The target was small ribosomal subunit protein uS15.

Target sequence: MSVTAERKAQIIKEFATVEGDTGSPEVQVAILTERINNLTEHFKDHKKDNHSRRGLLALVSSRRSLLDYLKKKDEARYTKLIGALGIRR

Starting antibody Fv, numbered sequentially along each chain: VH: QVQLVQSGAEVKKPGASVKVSCKASGYTFNLLAIHWVRQAPGQGLEWMGWISPGNGDTNYAQKVQGRVTMTADTSTSTAYMDLRSLRSDDTAVYYCARNDFYKGIDVWGQGTTVTVSS VL: DIVMTQTPLSLSVTPGQPASISCKSSQSLQVSKNFSLLYWYLQKPGQPPQLLIYEASNRLSGVPDRFSGSGSGTDFTLKISRVEAEDVGIYYCMQYLNLPGTFGQGTKVEIK

Predicted structure:
């Protein structure tokens, strides 16, 4: 697990859509982005780790699914989220 | 307290490069985009691009595409903007600013004056 | 690029009187029924821009309630109900719906 409890709590605090929000698409996407970033950094030094490569692909796919869901449900929230995180498309 | 502190003023000749730094504190630097905006003397604000610090993804304004490189060092919480092949019309104050999730671009650095003269 | 047009470009106001600044965008900034991605900034002399209003009408914490934003679609307004000396500077509207982000030309507000 590449995200500590303290770090997760900070992300939840920064990305909650309402007070008490721990599981919205915004919070989930932010946590996934942190995990993707951490694992991508790992690959700079461990390019032949196929186990971690499959894990990264799964995280990216999960984030895409949540972003697609959010875009369909509420394009304003989607637009704000990708802008804040600097996510292309 | 969220804070962005920029490097000092630069004087350059046409054709040179400049690299401006922006040190961030008080928030989740690696997740939130950093924007670069410049302001020529007596002129308005011009967006130059953004960087996603955690993965290094960037998006540049067409006007500076090919001459600008934006980077970030998450270990020092510092963003950088490198502008090459400087021209006199690149004379401006250069600002970094961070993107808050709720409020958008809310906190700005103090600005870095870059003067390009022959 | 979305062009942002501010009027007036300069405004001289008697202290205590209201001021109004218009911002028009070349394309709709409406993202959903209740959201327009329009922002207002004040740049005081010698300072970086500071955020006043986000998403057309939301006042940033610490911004006095004499500032208000309104509008939707392509037409937006910033109002100052009673202008004070500390309100002097250049006001910019800004959109970040589409890249590149773009600013209006600025409106210089002065006390006469």
């Amino acid at each position: 697990m590449s995200v500590t409890a303290e770090r997760k709590a900070q992300i939840i605090k920064e990305f909650a859509t309402v007070e008490g929000d721990t599981g919205s698409p915004e919070v989930q996407v932010a946590i996934l982005t942190e995990r993707i970033n951490n694992l991508t950094e790992h690959f700079k030094d461990h390019k032949k780790d196929n186990h971690s490569r499959r894990g990264l692909l799964a995280l990216v796919s999960s984030r895409r699914s949540l972003l697609d869901y959010l875009k369909k449900k509420d394009e304003a929230r989607y637009t704000k989220l990708i802008g804040a995180l600097g996510i292309r498309r | 307290q969220v804070q962005l502190v920029q490097s000092g003023a630069e004087v350059k000749k046409p054709g040179a490069s400049v690299k401006v730094s922006c040190k961030a504190s008080g928030y989740t630097f690696n997740l939130l985009a950093i924007h670069w905006v410049r302001q020529a003397p007596g002129q308005g604000l011009e967006w130059m691009g953004w960087i996603s610090p955690g993965n290094g993804d960037t998006n540049y304004a067409q006007k500076v595409q090919g001459r600008v490189t934006m980077t970030a060092d998450t270990s020092t919480s510092t963003a950088y903007m490198d502008l090459r092949s400087l021209r006199s019309d690149d004379t401006a104050v250069y600002y970094c600013a961070r993107n808050d999730f709720y409020k958008g671009i809310d906190v700005w650095g103090q600005g870095t004056t870059v003067t390009v003269s022959s | 690029d979305i062009v942002m047009t501010q009027t007036p470009l300069s405004l001289s106001v008697t202290p205590g009187q209201p001021a109004s600044i218009s911002c028009k965008s070349s394309q709709s900034l409406q993202v959903s029924k209740n959201f327009s991605l329009l922002y207002w900034y004040l740049q005081k002399p010698g300072q970086p821009p500071q955020l006043l209003i986000y998403e057309a009408s939301n006042r940033l914490s610490g911004v006095p309630d004499r500032f208000s934003g309104s509008g939707s679609g392509t037409d937006f307004t910033l109002k100052i109900s009673r202008v004070e000396a500390e309100d002097v500077g250049i006001y910019y509207c800004m959109q970040y719906l589409n890249l590149p982000g773009t600013f209006g030309q600025g409106t210089k507000v002065e006390i006469k």

All structures and changes in binding described here were computed predictions, and none was confirmed by measurement.

## VH Phe101Tyr

The binder with VH Phe101Tyr was predicted to bind more avidly than the starting design, and it became the parent. In CDR-H3, the phenylalanine had rested against target Phe15, Glu26, Lys80, Leu81 and Ala84. Tyrosine kept these contacts and added a hydrogen bond to Glu26. The gain probably came from giving that carboxylate a hydroxyl partner while preserving the ring's packing.

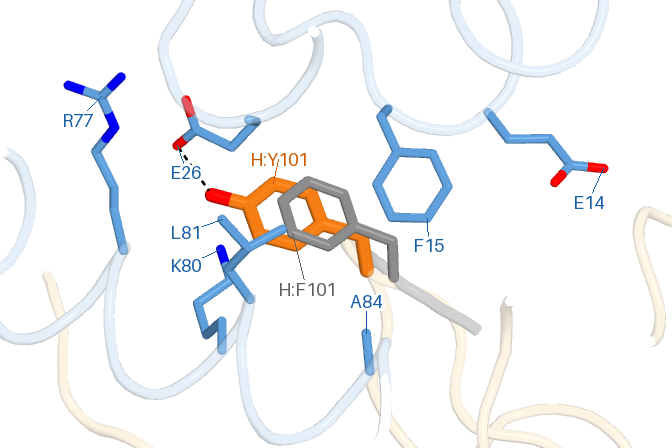
VH Phe101Tyr, with the old side chain gray, the new one orange, and target residues including Phe15, Glu26 and Lys80 blue. In every panel, a dashed line is a polar contact in that particular model; the text counts only contacts that most of the models share.

## VL Val31His and Glu55Trp

With VL Val31His and Glu55Trp together, the binder ended up with far worse predicted binding. His31 in CDR-L1 stayed against target Glu75 and Ala76 and added a hydrogen bond to Glu75, while VH Leu31 gained contact with target Leu85. Trp55 in CDR-L2 still touched target Lys80 but could not replace the glutamate's salt bridge. Losing that charge pair was a plausible cause, although neither mutation was tried alone.

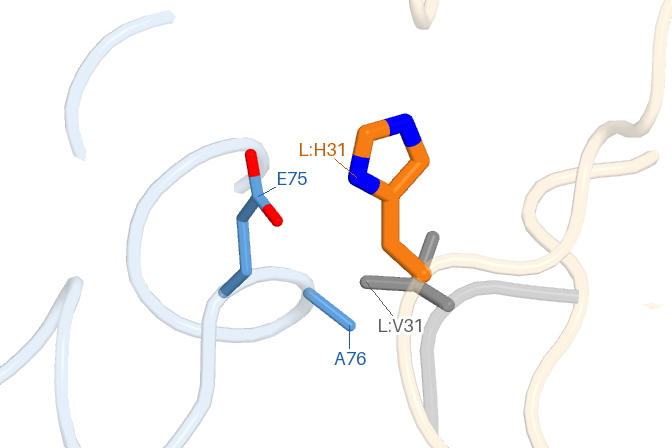
VL Val31His beside target Glu75 and Ala76.

## VL Leu97Lys

Set against the parent, the VL Leu97Lys mutant was indistinguishable in predicted binding and was not kept. This CDR-L3 position lost its backbone hydrogen bond to target Arg89. Meanwhile, VH Tyr102 gained packing and a hydrogen bond to the main chain at target Phe15, which may have compensated.

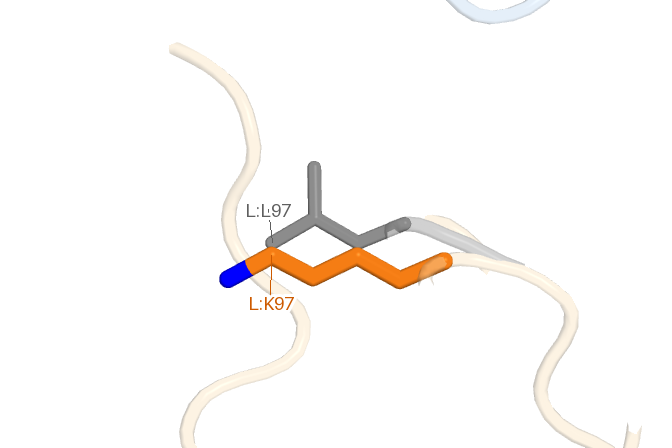
VL Leu97Lys, with no target residue near enough to be drawn.

## VH Asn55Ser

When VH Asn55Ser was made, predicted binding went up, and this mutant became the parent. Asparagine and serine at this CDR-H2 position both only grazed target Asn37, so the contacts did not explain the gain.

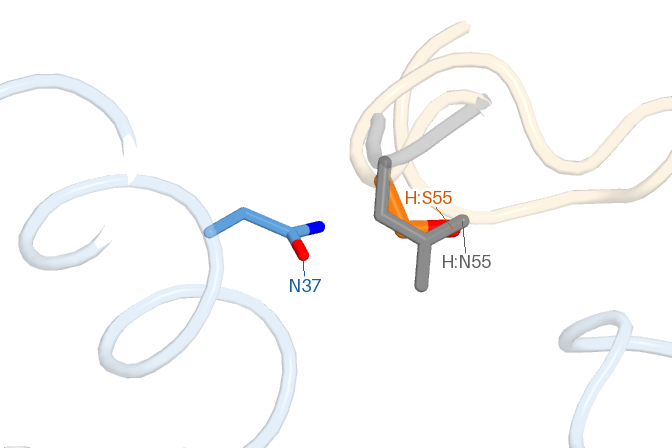
VH Asn55Ser near target Asn37.

## VH Ser52Asp

The binder with VH Ser52Asp was expected to bind far less avidly than the parent. In CDR-H2, the serine had hydrogen-bonded to the backbone of target Leu85 and lain against Gly86. The mutant could not be placed reliably on the target, so its contacts were unknown. Aspartate is larger, charged and normally unable to donate a side-chain hydrogen bond, which may have suited this close approach poorly.

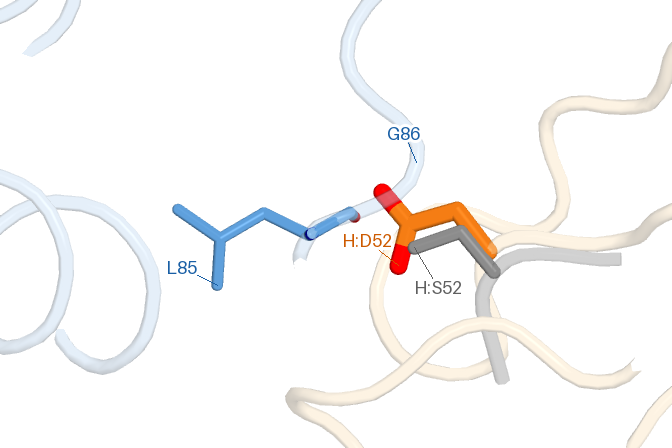
VH Ser52Asp with target Leu85 and Gly86.

## VH Tyr102Arg and VL Tyr96Arg

As for VH Tyr102Arg combined with VL Tyr96Arg, modelled binding ended up much worse. The CDR-H3 tyrosine had hydrogen-bonded to the backbone of target Ala16 and Thr17, whereas the CDR-L3 tyrosine had only brushed target Gly83. No trustworthy arrangement of the mutant complex emerged, and the loss could not be assigned to either arginine.

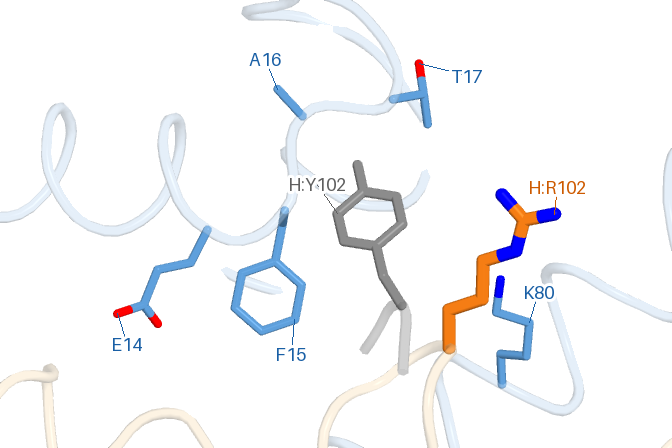
VH Tyr102Arg laid onto the parent's pose, near target Phe15, Ala16 and Thr17.

## VH Asn30Ser and Asn99His

Compared with the parent, the mutant carrying VH Asn30Ser and Asn99His was superior in predicted binding, and both mutations were carried forward. Ser30 in CDR-H1 kept the hydrogen bond to target Glu34 but lacked the one to Arg7 in this model. His99 in CDR-H3 retained contact with target Ala84, reached Gly83 and hydrogen-bonded to its backbone. That new bond may have helped, but the two contributions were not separated.

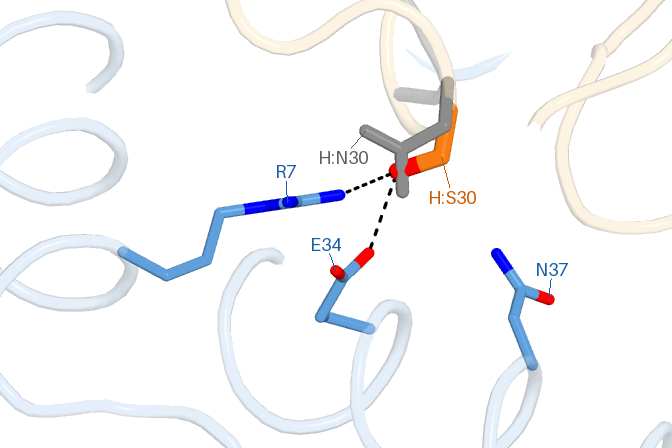
VH Asn30Ser with target Arg7, Glu34 and Asn37.

## VL Phe35Leu

With VL Phe35Leu, predicted binding stayed put, and the parent was retained. The CDR-L1 ring had lain against target Ala76 and Lys80, which the smaller leucine hardly reached. VL Val31 also lost target Glu75, but VL Leu37 gained contact with Lys80, perhaps offsetting these losses.

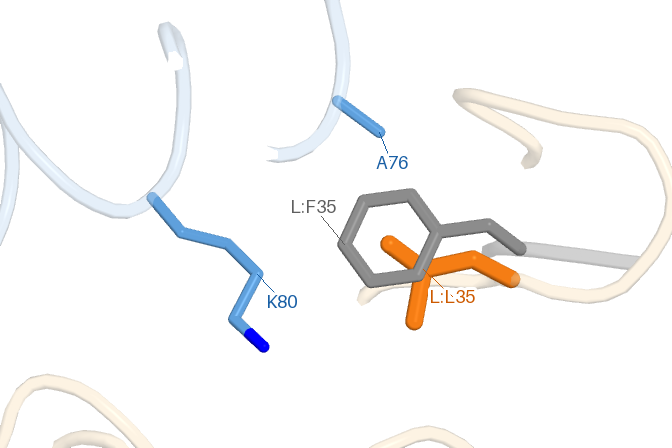
VL Phe35Leu beside target Ala76 and Lys80.

## VL Phe35Met

The binder with VL Phe35Met was predicted to bind about as avidly as the parent and was set aside. The flexible methionine kept contact with target Lys80 but not Ala76, and VL Val31 and Leu37 changed contacts as before. Together, the two substitutions suggested that an aromatic ring was dispensable here.

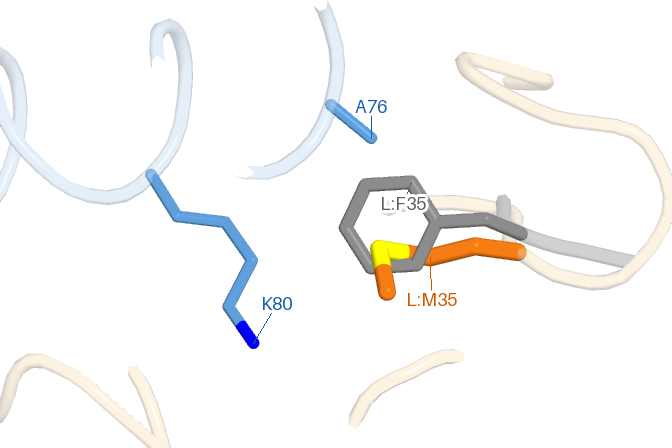
VL Phe35Met beside target Ala76 and Lys80.

## VH His99Tyr

As for VH His99Tyr, the binder ended up far worse in computed binding. Tyrosine still sat against target Gly83 and Ala84 but lost the hydrogen bond to the Gly83 backbone. The original asparagine had lacked that bond too, so a drop this large may also have reflected a poor fit of the bigger ring.

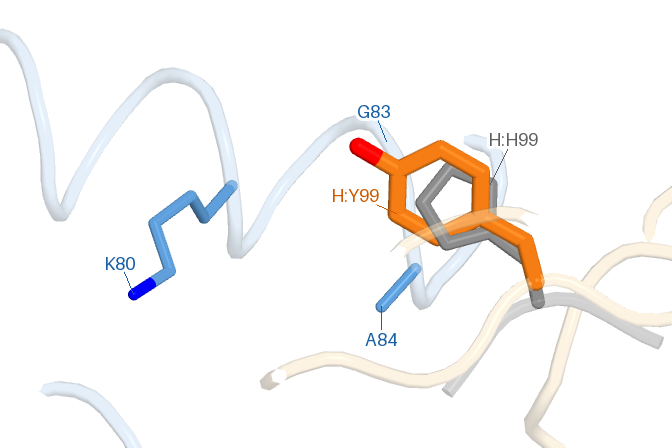
VH His99Tyr with target Lys80, Gly83 and Ala84.

## VL Leu37Tyr

Set against the parent, the VL Leu37Tyr mutant showed comparable predicted binding and was not adopted. Both side chains at this CDR-L1 position leaned on target Thr79, and the added hydroxyl found no hydrogen-bond partner on the target.

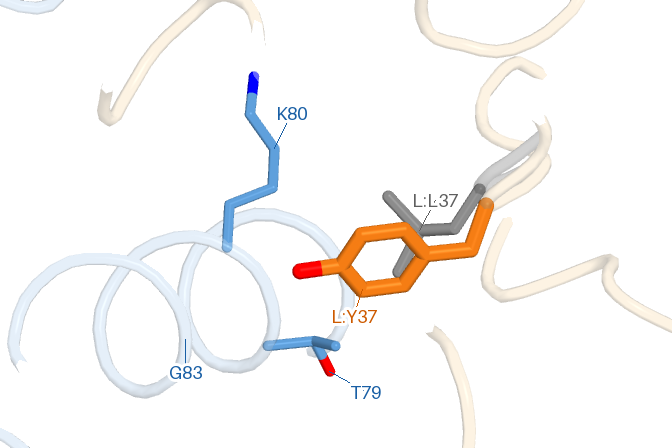
VL Leu37Tyr near target Thr79, Lys80 and Gly83.

## VH Thr28Val

When VH Thr28Val was introduced, predicted binding held level, so threonine stayed. It had hydrogen-bonded from CDR-H1 to target Glu14 through both backbone and side chain. Valine, similar in shape but lacking the hydroxyl, simply packed against target Gln10 and Glu14. That glutamate gained a salt bridge with VH Arg98 but also lay near the like charge of VH Asp100. These changes may have roughly cancelled.

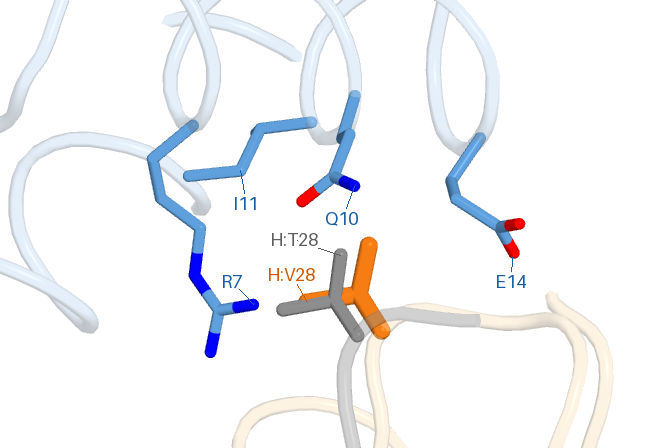
VH Thr28Val with target Gln10, Ile11 and Glu14.

## VH Gly26Lys

The binder with VH Gly26Lys was expected to bind about as avidly as the parent, which it did not replace. Neither residue at this CDR-H1 position made lasting contact with the target, so the added charge apparently had no partner there.

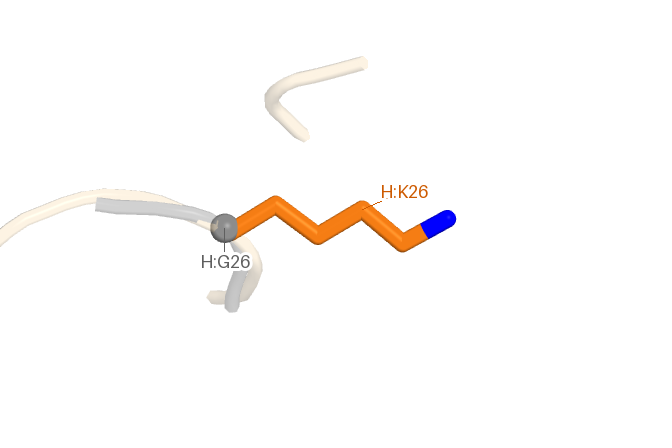
VH Gly26Lys, with no target residue close enough to be shown.

## VL Ser32Gly

As for VL Ser32Gly, predicted binding ended up about as good as before, and the parent stood. The CDR-L1 serine had only skimmed target Ala76, and glycine made no persistent contact. There was probably little to lose.

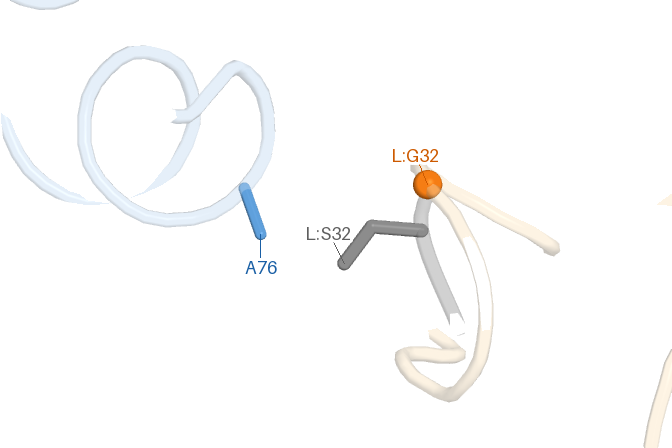
VL Ser32Gly near target Ala76.

## VH Ser30Ile

Compared with the parent, the VH Ser30Ile mutant was inferior in predicted binding. Isoleucine gave up the hydrogen bond to target Glu34 and made only glancing contact with Glu34 and Asn37. Both asparagine and serine had supplied that bond, suggesting that this position favored a polar donor.

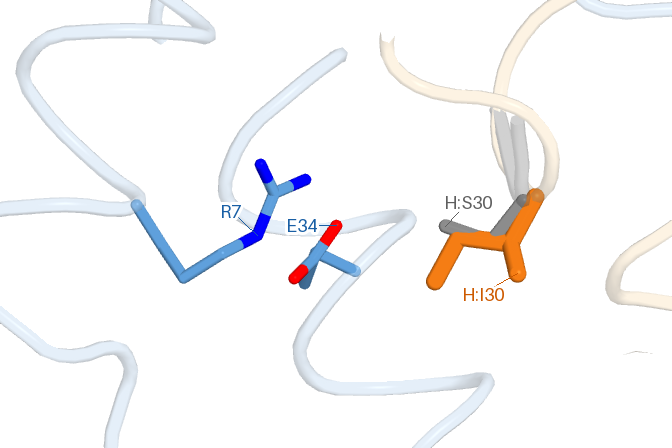
VH Ser30Ile with target Arg7 and Glu34.

## VH Leu32His

When VH Leu32His was made, predicted binding rose, and the mutant became the parent. In CDR-H1, leucine had contacted target Phe15 and Ala84. Histidine kept Phe15, gave up Ala84 and hydrogen-bonded to target Glu14. Nearby, VH Leu31 gained contact with Phe15, while VH Tyr101 lost Ala84. The imidazole ring probably helped by combining packing with a polar bond that leucine could not form.

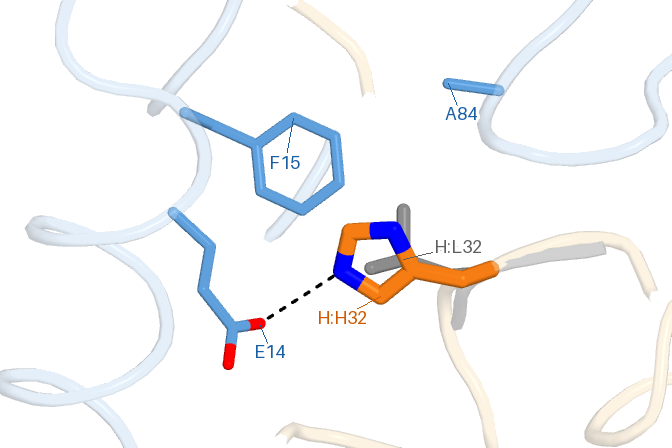
VH Leu32His with target Glu14, Phe15 and Ala84.

## VH Tyr102Lys

The binder with VH Tyr102Lys was predicted to bind about as avidly as the parent, and tyrosine was retained. Lysine preserved the hydrogen bond to the backbone of target Ala16 but not that to Thr17. This tolerance suggested that positive charge at this position did not by itself explain the earlier loss with two arginines.

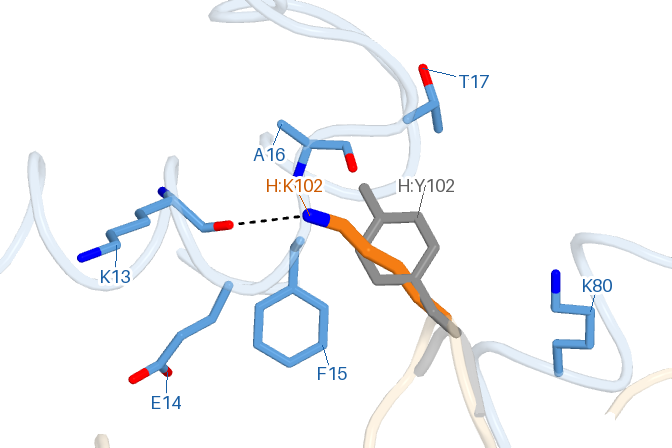
VH Tyr102Lys near target Phe15, Ala16 and Thr17.

## What the predictions favored

The best design carried VH Asn30Ser, Leu32His, Asn55Ser, Asn99His and Phe101Tyr, with VL unchanged. It was predicted to bind far better than the starting design, and its interface was modelled with confidence.

Final sequence: VH: QVQLVQSGAEVKKPGASVKVSCKASGYTFSLHAIHWVRQAPGQGLEWMGWISPGSGDTNYAQKVQGRVTMTADTSTSTAYMDLRSLRSDDTAVYYCARHDYYKGIDVWGQGTTVTVSS VL: DIVMTQTPLSLSVTPGQPASISCKSSQSLQVSKNFSLLYWYLQKPGQPPQLLIYEASNRLSGVPDRFSGSGSGTDFTLKISRVEAEDVGIYYCMQYLNLPGTFGQGTKVEIK

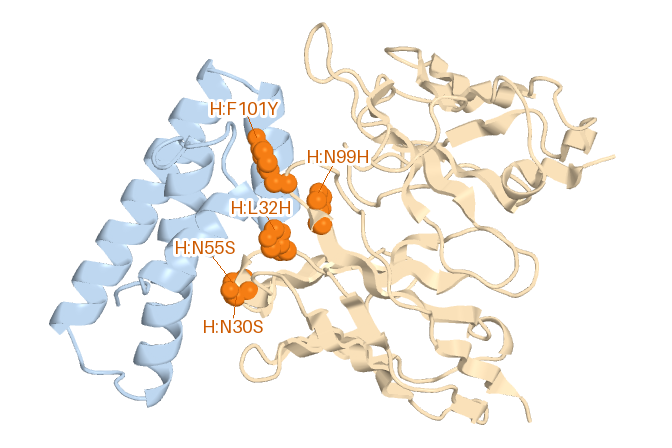
The whole final complex, with the target pale blue, the binder pale orange and the mutated side chains as orange spheres.

The predictions favored hydrogen-bond donors facing the target's glutamates: VH His32 at Glu14, VH Tyr101 at Glu26 and VH Ser30 at Glu34, the serine also reaching target Arg7 in the final model. The two rings joined the hydrophobic VH Leu31 around target Phe15. Along the target backbone from Gly83 to Gly86, donors of modest size were preferred, namely serine at VH 52 and histidine at VH 99. VL supplied nonpolar contacts from target Glu75 to Lys80, with some latitude at VL 35 and 37, and a salt bridge from VL Glu55 to Lys80.

The same predictions argued against aspartate at VH 52, a bulky tyrosine at VH 99 and a nonpolar isoleucine at VH 30. They also disfavored paired arginines at VH 102 and VL 96, and the combination of VL His31 and Trp55, which removed the salt bridge to target Lys80.